# Mutating a helical minibinder against a universal stress protein

The target was a universal stress protein from Cytophagales, and the sequence used may represent a single domain of it.

Target sequence: MNTHKTILVPTDFCVPSLNILRLALEEITEPRVNVVLLHCHTLDDSITERLFYSPARIIQDLMTDDFDEALSILRNRFENQIGELQIKLFHGHVQSVFDTLLDTLKIDAIYFSKSYRQHLSKRAFSATPYIVNGVIPYYELDLARRETSFERIKLENLFLN

The site engaged at the outset was a short, largely hydrophobic helical stretch of the target. Facing it was a 63-residue minibinder with three helices.

Starting binder: PTEAEELERLIRELDRLVDALGQEGEDVLDAMFRRFHRIEDPSNAQRRAFLLAAIAEMERRAQ

Predicted complex (target, then binder):
């Protein structure tokens, strides 16, 4: 077996969204998984944007120092459980395009939270409708309940609620 | 003019021509971009060539 199971977790590139990934890693039964962080980003259909399209540039522009640092800390905490970690973009608003993307990425399961209030930038949109209408098994996490757990004090300075 | 300035000028010209042709212009531009996006990492020379070809096509259809 040349790859582990792959899970998908949506992100808005804000530090609190990484609590979704943290909770998913705490609940999964596999000793090691690959992670895809998915951001839904609308493309302007302007001639300029179509000429200069670059997923890497878009991710770089969305990445803050705080998010990058928080992600690094989370990867270190779960070093033994995280295989590969990738950040991917979804640009479409068509369900079949979403389903094809996840099939191409070989996603086995999705972890998300309806209770997380996303900070959606001008170009961002929620993955939730596509997840719930899709074909990949998904698991809804409850961030509010877990935020009052024994780990709140240790992570409070990193993952502000 | 710089390369970026020339590209911006051609983009504005193409946008104007497409708007003038309405849905026909939009459909043609979409088809041309589908071909262009097969280029994995286009150069600015390739972008310029695409813009010039698209402008010429829109001008032909406007006649």
């Amino acid at each position: 077996m040349n790859t582990h199971k792959t899970i998908l977790v949506p992100t808005d590139f804000c530090v609190p969204s990484l609590n979704i990934l943290r909770l998913a890693l705490e609940e999964i039964t596999e000793p090691r998984v690959n992670v895809v962080l998915l951001h839904c980003h609308t493309l302007d259909d302007s001639i300029t944007e179509r000429l200069f399209y670059s997923p890497a540039r878009i991710i770089q522009d969305l990445m803050t120092d705080d998010f990058d640092e928080a992600l690094s800390i989370l990867r270190n905490r779960f070093e033994n459980q995280i295989g590969e970690l990738q950040i991917k973009l979804f640009h479409g608003h068509v369900q079949s395009v979403f389903d094809t993307l996840l099939d191409t990425l070989k996603i086995d399961a999705i972890y998300f939270s309806k209770s997380y209030r996303q900070h959606l930038s001008k170009r961002a949109f929620s993955a939730t409708p596509y997840i719930v209408n899709g074909v990949i098994p998904y698991y809804e996490l409850d961030l509010a309940r877990r935020e009052t757990s024994f780990e709140r004090i240790k992570l409070e300075n990193l993952f502000l609620n | 003019p710089t390369e970026a300035e020339e590209l911006e000028r051609l983009i504005r010209e193409l946008d104007r021509l497409v708007d003038a042709l309405g849905q026909e212009g939009e459909d043609v531009l979409d088809a041309m971009f589908r071909r262009f996006h097969r280029i994995e990492d286009p150069s600015n020379a390739q972008r310029r060539a695409f813009l010039l070809a698209a402008i010429a096509e829109m001008e032909r259809r406007a006649q």

Every structure and outcome described here was computed, and none was measured experimentally.

In the starting model, target I47 was surrounded by binder I11 and L14 from helix 1 and L29 and F33 from helix 2. Target L51 sat among binder I11, F33 and F36 and the helix 3 residues R47, F50 and L51 (both chains happened to have a leucine at 51). Binder D30 formed a salt bridge with target R50, while binder H37 and R47 hydrogen-bonded to the target backbone at R50 and L51, respectively.

Mutations always refer to the binder. Each mutant was made from and compared with the reference, meaning the best design up to that point.

## 1. L29Y+F33M+R47Y+L51F

L29Y+F33M+R47Y+L51F was predicted to bind far worse than the starting design, which remained the reference. All the replaced residues had touched target I47 or L51, and the mutant could not be placed reliably on the target. The new rings may have crowded that region, or the loss of the F33 ring and the R47 hydrogen bond may have loosened it.

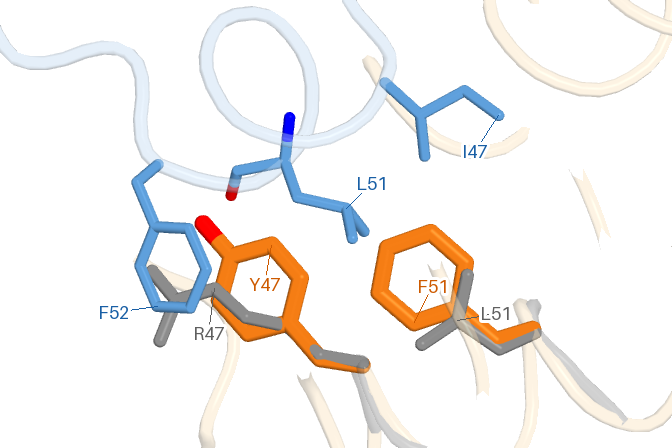
R47Y and L51F, laid onto the reference pose near target I47, L51 and F52, with old side chains in gray, new ones in orange and target residues in blue. In every panel, a dashed line is a polar contact in that particular model; the text counts only contacts that most of the models share.

## 2. L29E+F33R+F36V+R47M

L29E+F33R+F36V+R47M came out far behind in the prediction. Binder L29, F33 and F36 had provided nonpolar cover for target I47 and L51, and no dependable pose emerged without them. Charges are costly to bury, which makes E29 and R33 plausible culprits, although V36 also offered less bulk and M47 could not donate the arginine's hydrogen bond.

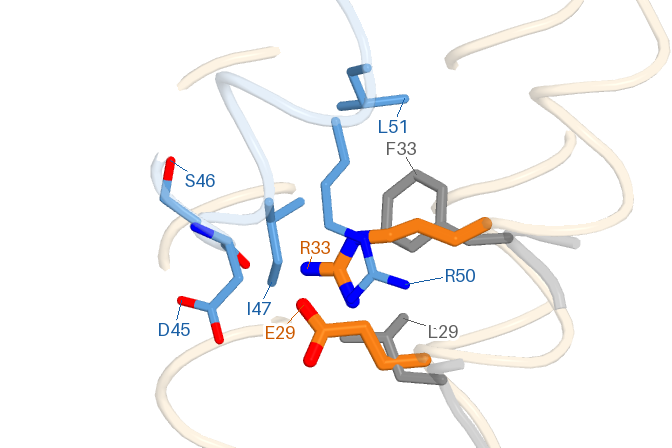
F33R and L29E, overlaid on the reference pose with target D45, S46, I47, R50 and L51.

## 3. E8D+N44E+R47S+L51A

E8D+N44E+R47S+L51A was a much poorer predicted binder, and its position on the target was uncertain. Binder E8 had made no consistent contact and N44 had only grazed target F52. The likelier damage came from shortening binder R47 and L51, since both had rested against target L51 and the arginine had also reached F52.

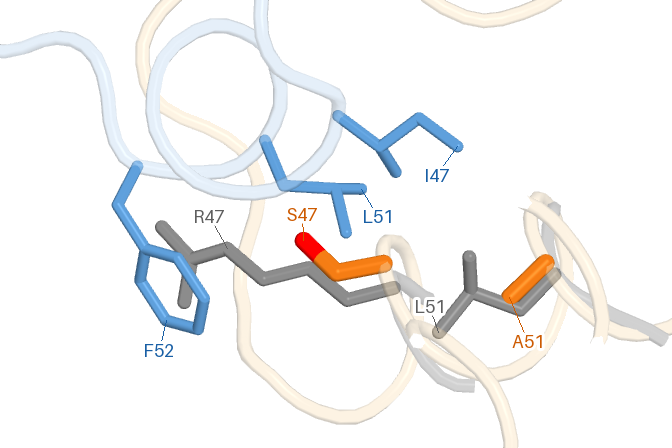
R47S and L51A, superposed on the reference pose beside target I47, L51 and F52.

## 4. D15Q+H37S

D15Q+H37S was predicted to bind better and became the reference. On helix 1, D15 had scarcely reached target I47, whereas Q15 lay against it. A longer, uncharged side chain plausibly made a better neighbor for isoleucine. On helix 2, S37 gave up the histidine's contact with target R50, including the backbone hydrogen bond. That bond was evidently dispensable here, though the pair did not reveal which mutation brought the gain.

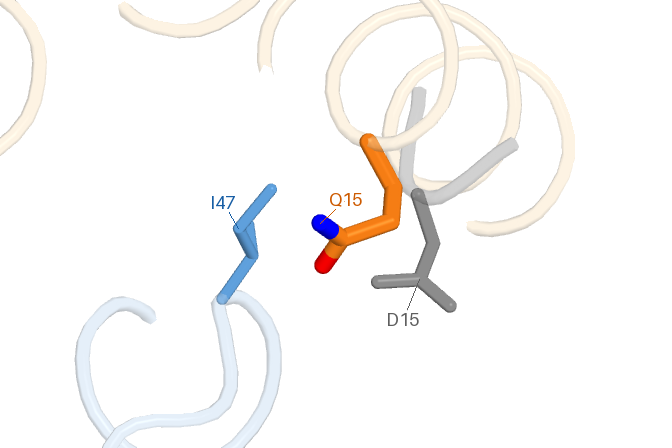
D15Q next to target I47.

## 5. F33A+L51A

With F33A+L51A, the modelled interaction got much weaker. Binder F33 had spanned target I47, R50 and L51, and binder L51 had also met that target leucine. The alanines added neither charge nor bulk, so lost hydrophobic packing was the simplest reading, although there was no trustworthy pose in which to check it.

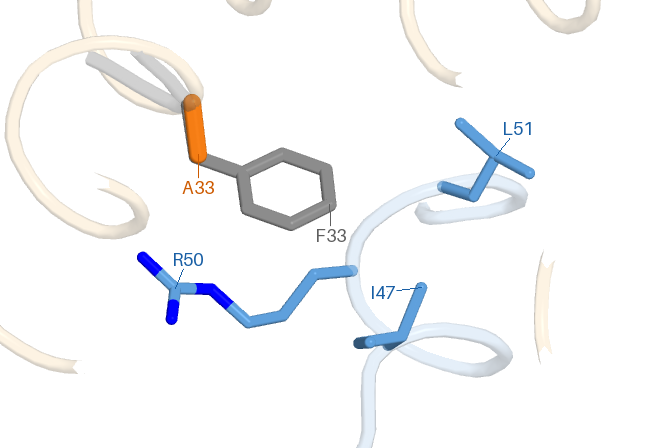
F33A, laid onto the reference pose with target I47, R50 and L51.

## 6. A31L+R34Q

A31L+R34Q came out behind the reference in the prediction. Neither helix 2 position touched the target consistently, before or after mutation, so the contacts did not explain the result.

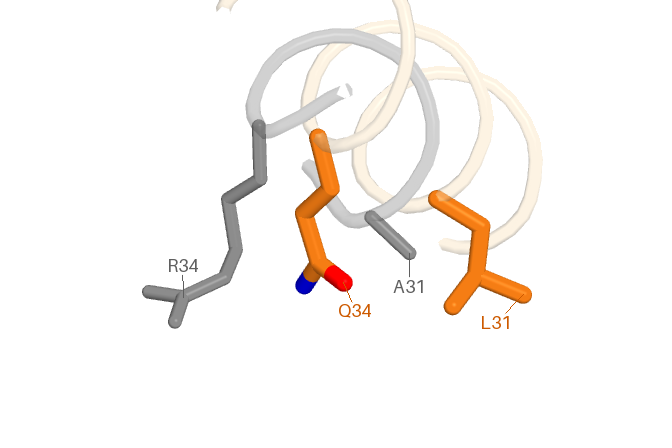
A31L and R34Q, with no target residue near enough to be drawn.

## 7. I11Y+Q15H+D30E+R47K

I11Y+Q15H+D30E+R47K was predicted to bind much worse and had no well-defined placement. Binder I11 had fitted against target I47 and L51, and Q15 against I47, where rings may have been too bulky. D30E and R47K preserved charge but altered reach and geometry, possibly disturbing the salt bridge to target R50 and the hydrogen bond to the target L51 backbone.

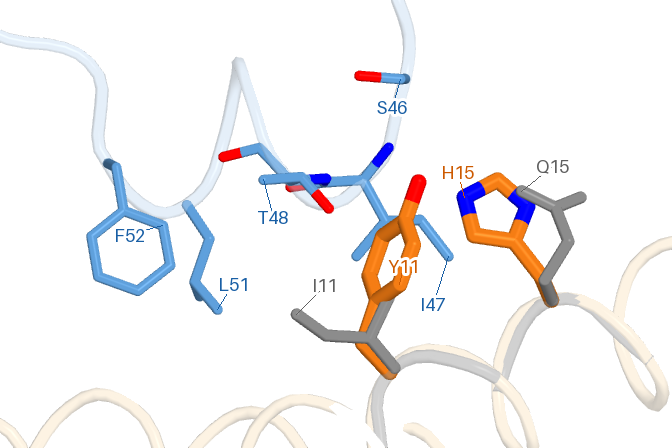
I11Y and Q15H, overlaid on the reference pose near target S46, I47, T48, L51 and F52.

## 8. D30A+R34Q

D30A+R34Q gave a poorer predicted binder. The salt bridge from binder D30 to target R50 disappeared, leaving an alanine that only brushed the arginine. Q34, like R34 before it, found no regular partner. The mutant appeared to have surrendered a charge pair for nothing in return.

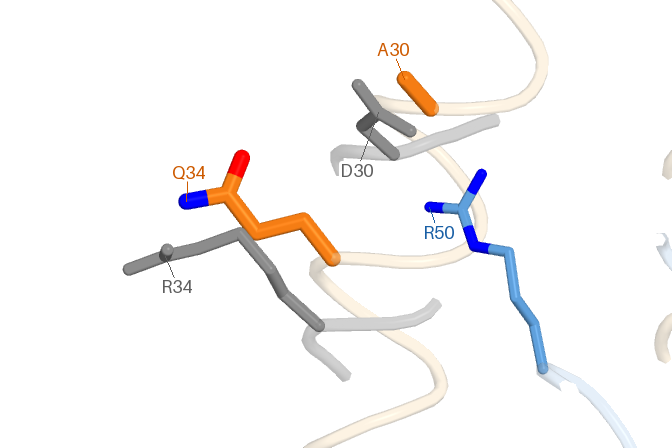
D30A and R34Q with target R50.

## 9. I11M+Q15H+L29Y+D30E

The prediction put I11M+Q15H+L29Y+D30E far behind the reference. Binder I11, Q15 and L29 had all bordered target I47, and D30 had paired with target R50. Reshaping so much of the isoleucine's surroundings probably spoiled the fit, but the modelled complex was too uncertain to show how.

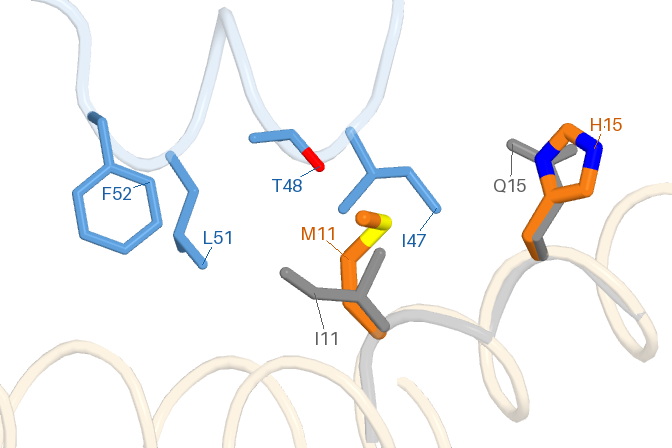
I11M and Q15H, superposed on the reference pose with target I47, T48, L51 and F52.

## 10. F33R+R47K

F33R+R47K made the modelled interaction far weaker, with no reliable docking arrangement. A charged side chain replaced the ring that had covered target I47 and L51, and it may also have repelled target R50. Lysine at binder position 47 may have failed to reproduce the arginine's backbone hydrogen bond, so F33R could not take all the blame.

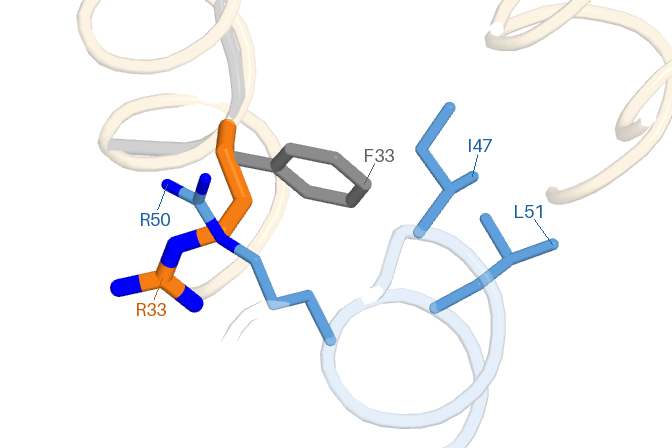
F33R, laid onto the reference pose beside target I47, R50 and L51.

## 11. D30A+R34Q+R35M+R38E

D30A+R34Q+R35M+R38E was a far better predicted binder and became the new reference. Helix 2 now engaged a second patch of the target. Where R34 had been idle, Q34 hydrogen-bonded to the backbone of target L89, H91 and G92 and nestled against F90, H91 and V97. A glutamine amide can both donate and accept hydrogen bonds, which suits exposed backbone.

Binder E38, unlike the old arginine, formed a salt bridge with target K88. A30 lay against target G92 in place of the aspartate's bridge to R50, while M35 stayed out of contact. Among unchanged binder residues, S37 gained a hydrogen bond to target H91 and contact with Y53, and I11 met target T48.

The useful comparison is mutant 8, where D30A+R34Q alone had lost ground against the same reference. Adding R35M+R38E reversed that result. One plausible explanation is that swapping a positive charge for a negative one near target K88 let helix 2 settle where Q34 could reach the backbone, although a contribution from M35 could not be excluded.

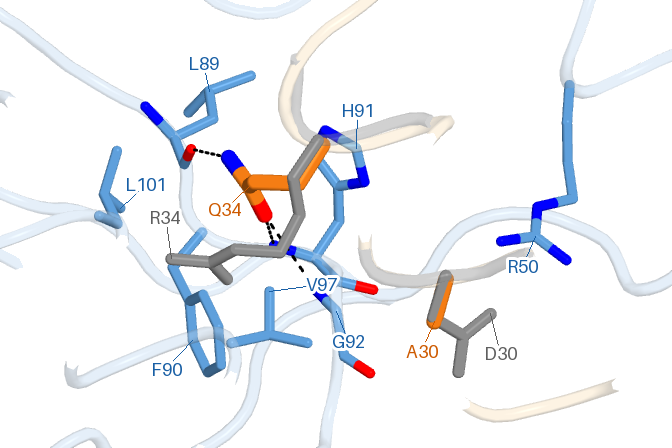
R34Q and D30A with target R50, L89, F90, H91, G92, V97 and L101, the old binder laid onto the new pose.

## 12. Q15K+D27V+Q34D+E38R

Q15K+D27V+Q34D+E38R was predicted to bind far worse than the new reference. The binder shifted, and positions 27, 34 and 38 lost their respective contacts with target V94, the L89 to G92 segment and K88. Binder A30 and S37 lost their partners too, and K15 only skimmed target I47. Aspartate is shorter than glutamine and lacks its donor group, while R38 presumably repelled K88, so either could have helped release the second patch.

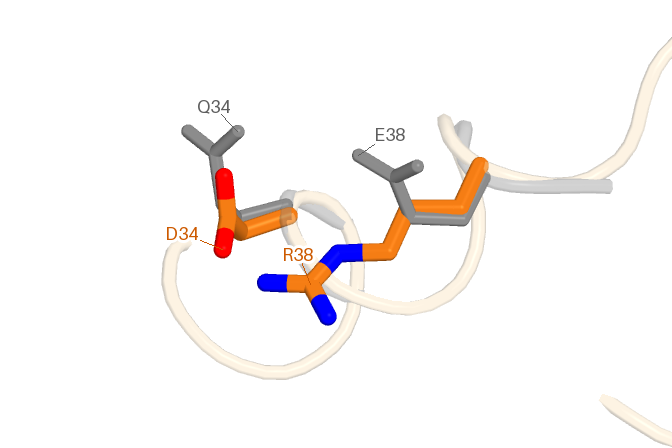
Q34D and E38R, with the old binder laid onto the new pose and no target residue close enough to draw.

## 13. A30Y+R47V

A30Y+R47V came out far behind in the prediction. Y30 reached beyond target G92 to H93 and V94, and binder E40 gained hydrogen bonds to target S54 and the A56 backbone. However, V47 kept only the packing against target L51 and F52, without the backbone hydrogen bond. Binder Q34 also lost its packing against target H91, and I11 left target T48. The new contacts apparently did not make up for those disturbed.

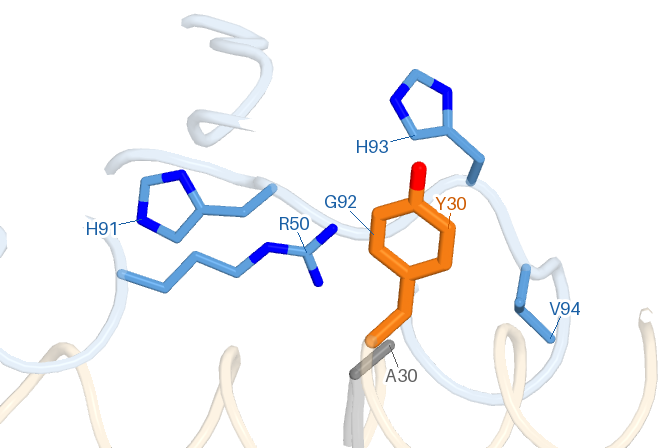
A30Y among target R50, H91, G92, H93 and V94.

## 14. A30D+Q34R+S37H+E40D

The modelled interaction got much weaker with A30D+Q34R+S37H+E40D. Restoring the starting residues at 30, 34 and 37 brought back the salt bridge and backbone hydrogen bond to target R50. It also removed the Q34 network, and the unchanged binder E38 lost target K88. Loop position 40 had no lasting contact either way. This suggested that the second-patch contacts depended on one another and were worth more than the old links to R50.

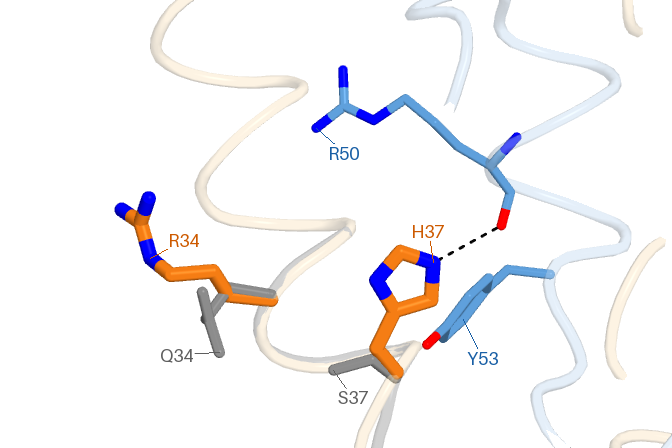
Q34R and S37H near target R50 and Y53, with the old binder superposed on the new pose.

## 15. L29A+F36D

L29A+F36D was a much poorer predicted binder. Binder L29 had touched target I47, but alanine merely grazed R50, and D36 lost the phenylalanine's marginal contact with target L51. Binder E26 gained a salt bridge to target R50, yet I11 lost target T48 and R47 lost its backbone hydrogen bond. These wider changes hinted that L29 and F36 helped support the binder's own helical bundle.

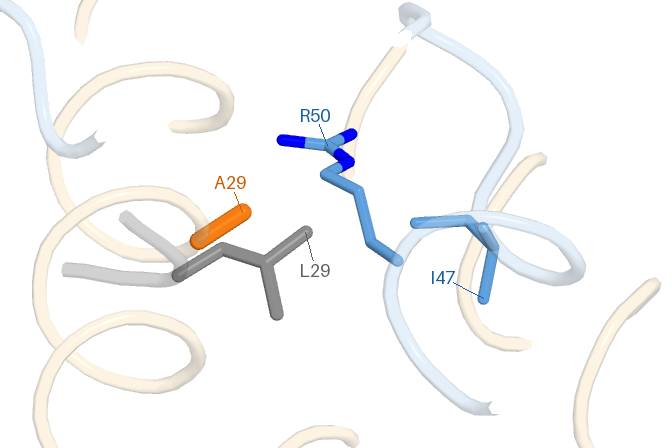
L29A beside target I47 and R50.

## 16. D27P+L29R+F33W+E38N

D27P+L29R+F33W+E38N fell far behind in the prediction and yielded no credible pose. Binder D27 and E38 had contacted target V94 and K88, while L29 and F33 had flanked target I47. Each mutation carried a possible cost: proline in a helix, charge beside a hydrophobic residue, an oversized ring and the loss of a charge pair.

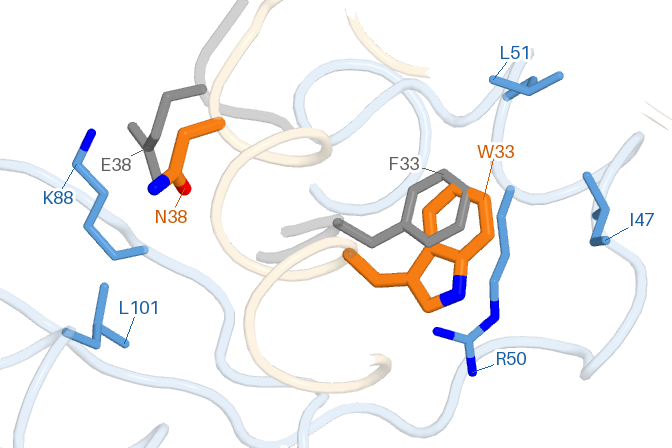
F33W and E38N with target I47, R50, L51, K88 and L101.

## 17. E38D+L51H

E38D+L51H was predicted to bind worse. D38 retained the salt bridge to target K88, but H51 left target L51 and only brushed R50. As the pose moved, binder L14 and Q15 lost target I47 and I11 lost T48. Binder I11 and Q15 met target R50 instead, and L7 reached target L51. A polar histidine in the hydrophobic cluster was a plausible cause, though the shorter acid could also have pulled the binder out of position.

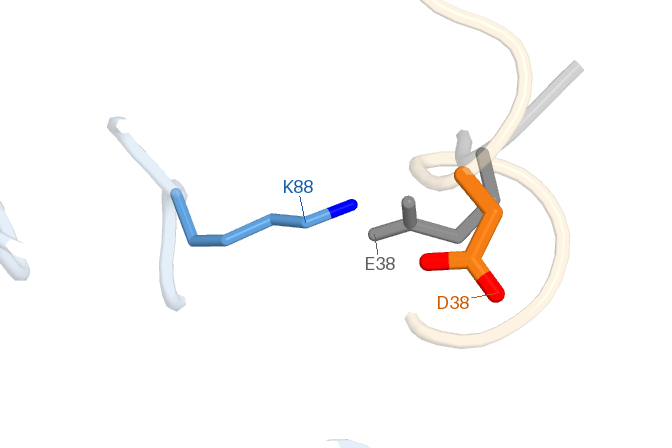
E38D facing target K88.

## 18. A30D+Q34R+S37H+E38Q

With A30D+Q34R+S37H+E38Q, the modelled interaction became far weaker. As in mutant 14, binder D30 and H37 returned to target R50, while R34 made none of the glutamine's contacts. Neutral Q38 did not engage target K88. Again, recovering the original polar contacts seemed a poor exchange for the second patch.

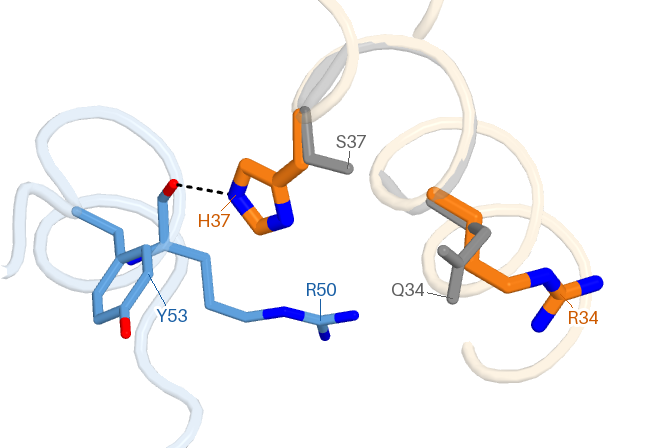
Q34R and S37H beside target R50 and Y53, with the old binder overlaid on the new pose.

## What the predictions favored

The best design overall was mutant 11, which carried D15Q+D30A+R34Q+R35M+H37S+R38E. It was predicted to bind far better than the starting design, with a confidently modelled interface.

Final binder: PTEAEELERLIRELQRLVDALGQEGEDVLAAMFQMFSEIEDPSNAQRRAFLLAAIAEMERRAQ

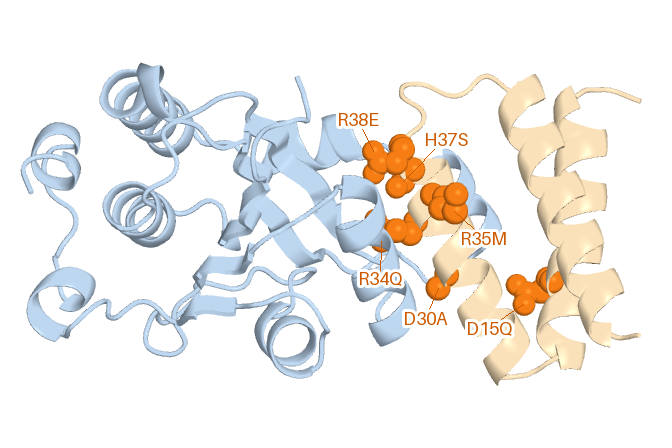
The whole final complex, with the target in pale blue, the binder in pale orange and side chains that differ from the start as orange spheres.

The predictions favored a close hydrophobic fit around target I47 and L51, supplied by binder I11, L14, L29, F33, F50 and L51. At its rim were a neutral glutamine at 15 and an arginine at 47 that bonded to the target backbone. Every mutant that altered F33 or R47 fell far behind, although neither was ever changed alone.

They also favored reaching the target's second patch from helix 2, with a small residue at 30, glutamine at 34 for the backbone at L89, H91 and G92, serine at 37 for H91 and Y53, and an acid at 38 for K88. These are best treated as a set, since Q34 found its partners only once R35M+R38E was present.

The changes to avoid, going by these combined mutations, were adding charge or larger rings to the hydrophobic cluster, trimming it to alanine, and giving up the second patch to restore polar contacts with target R50.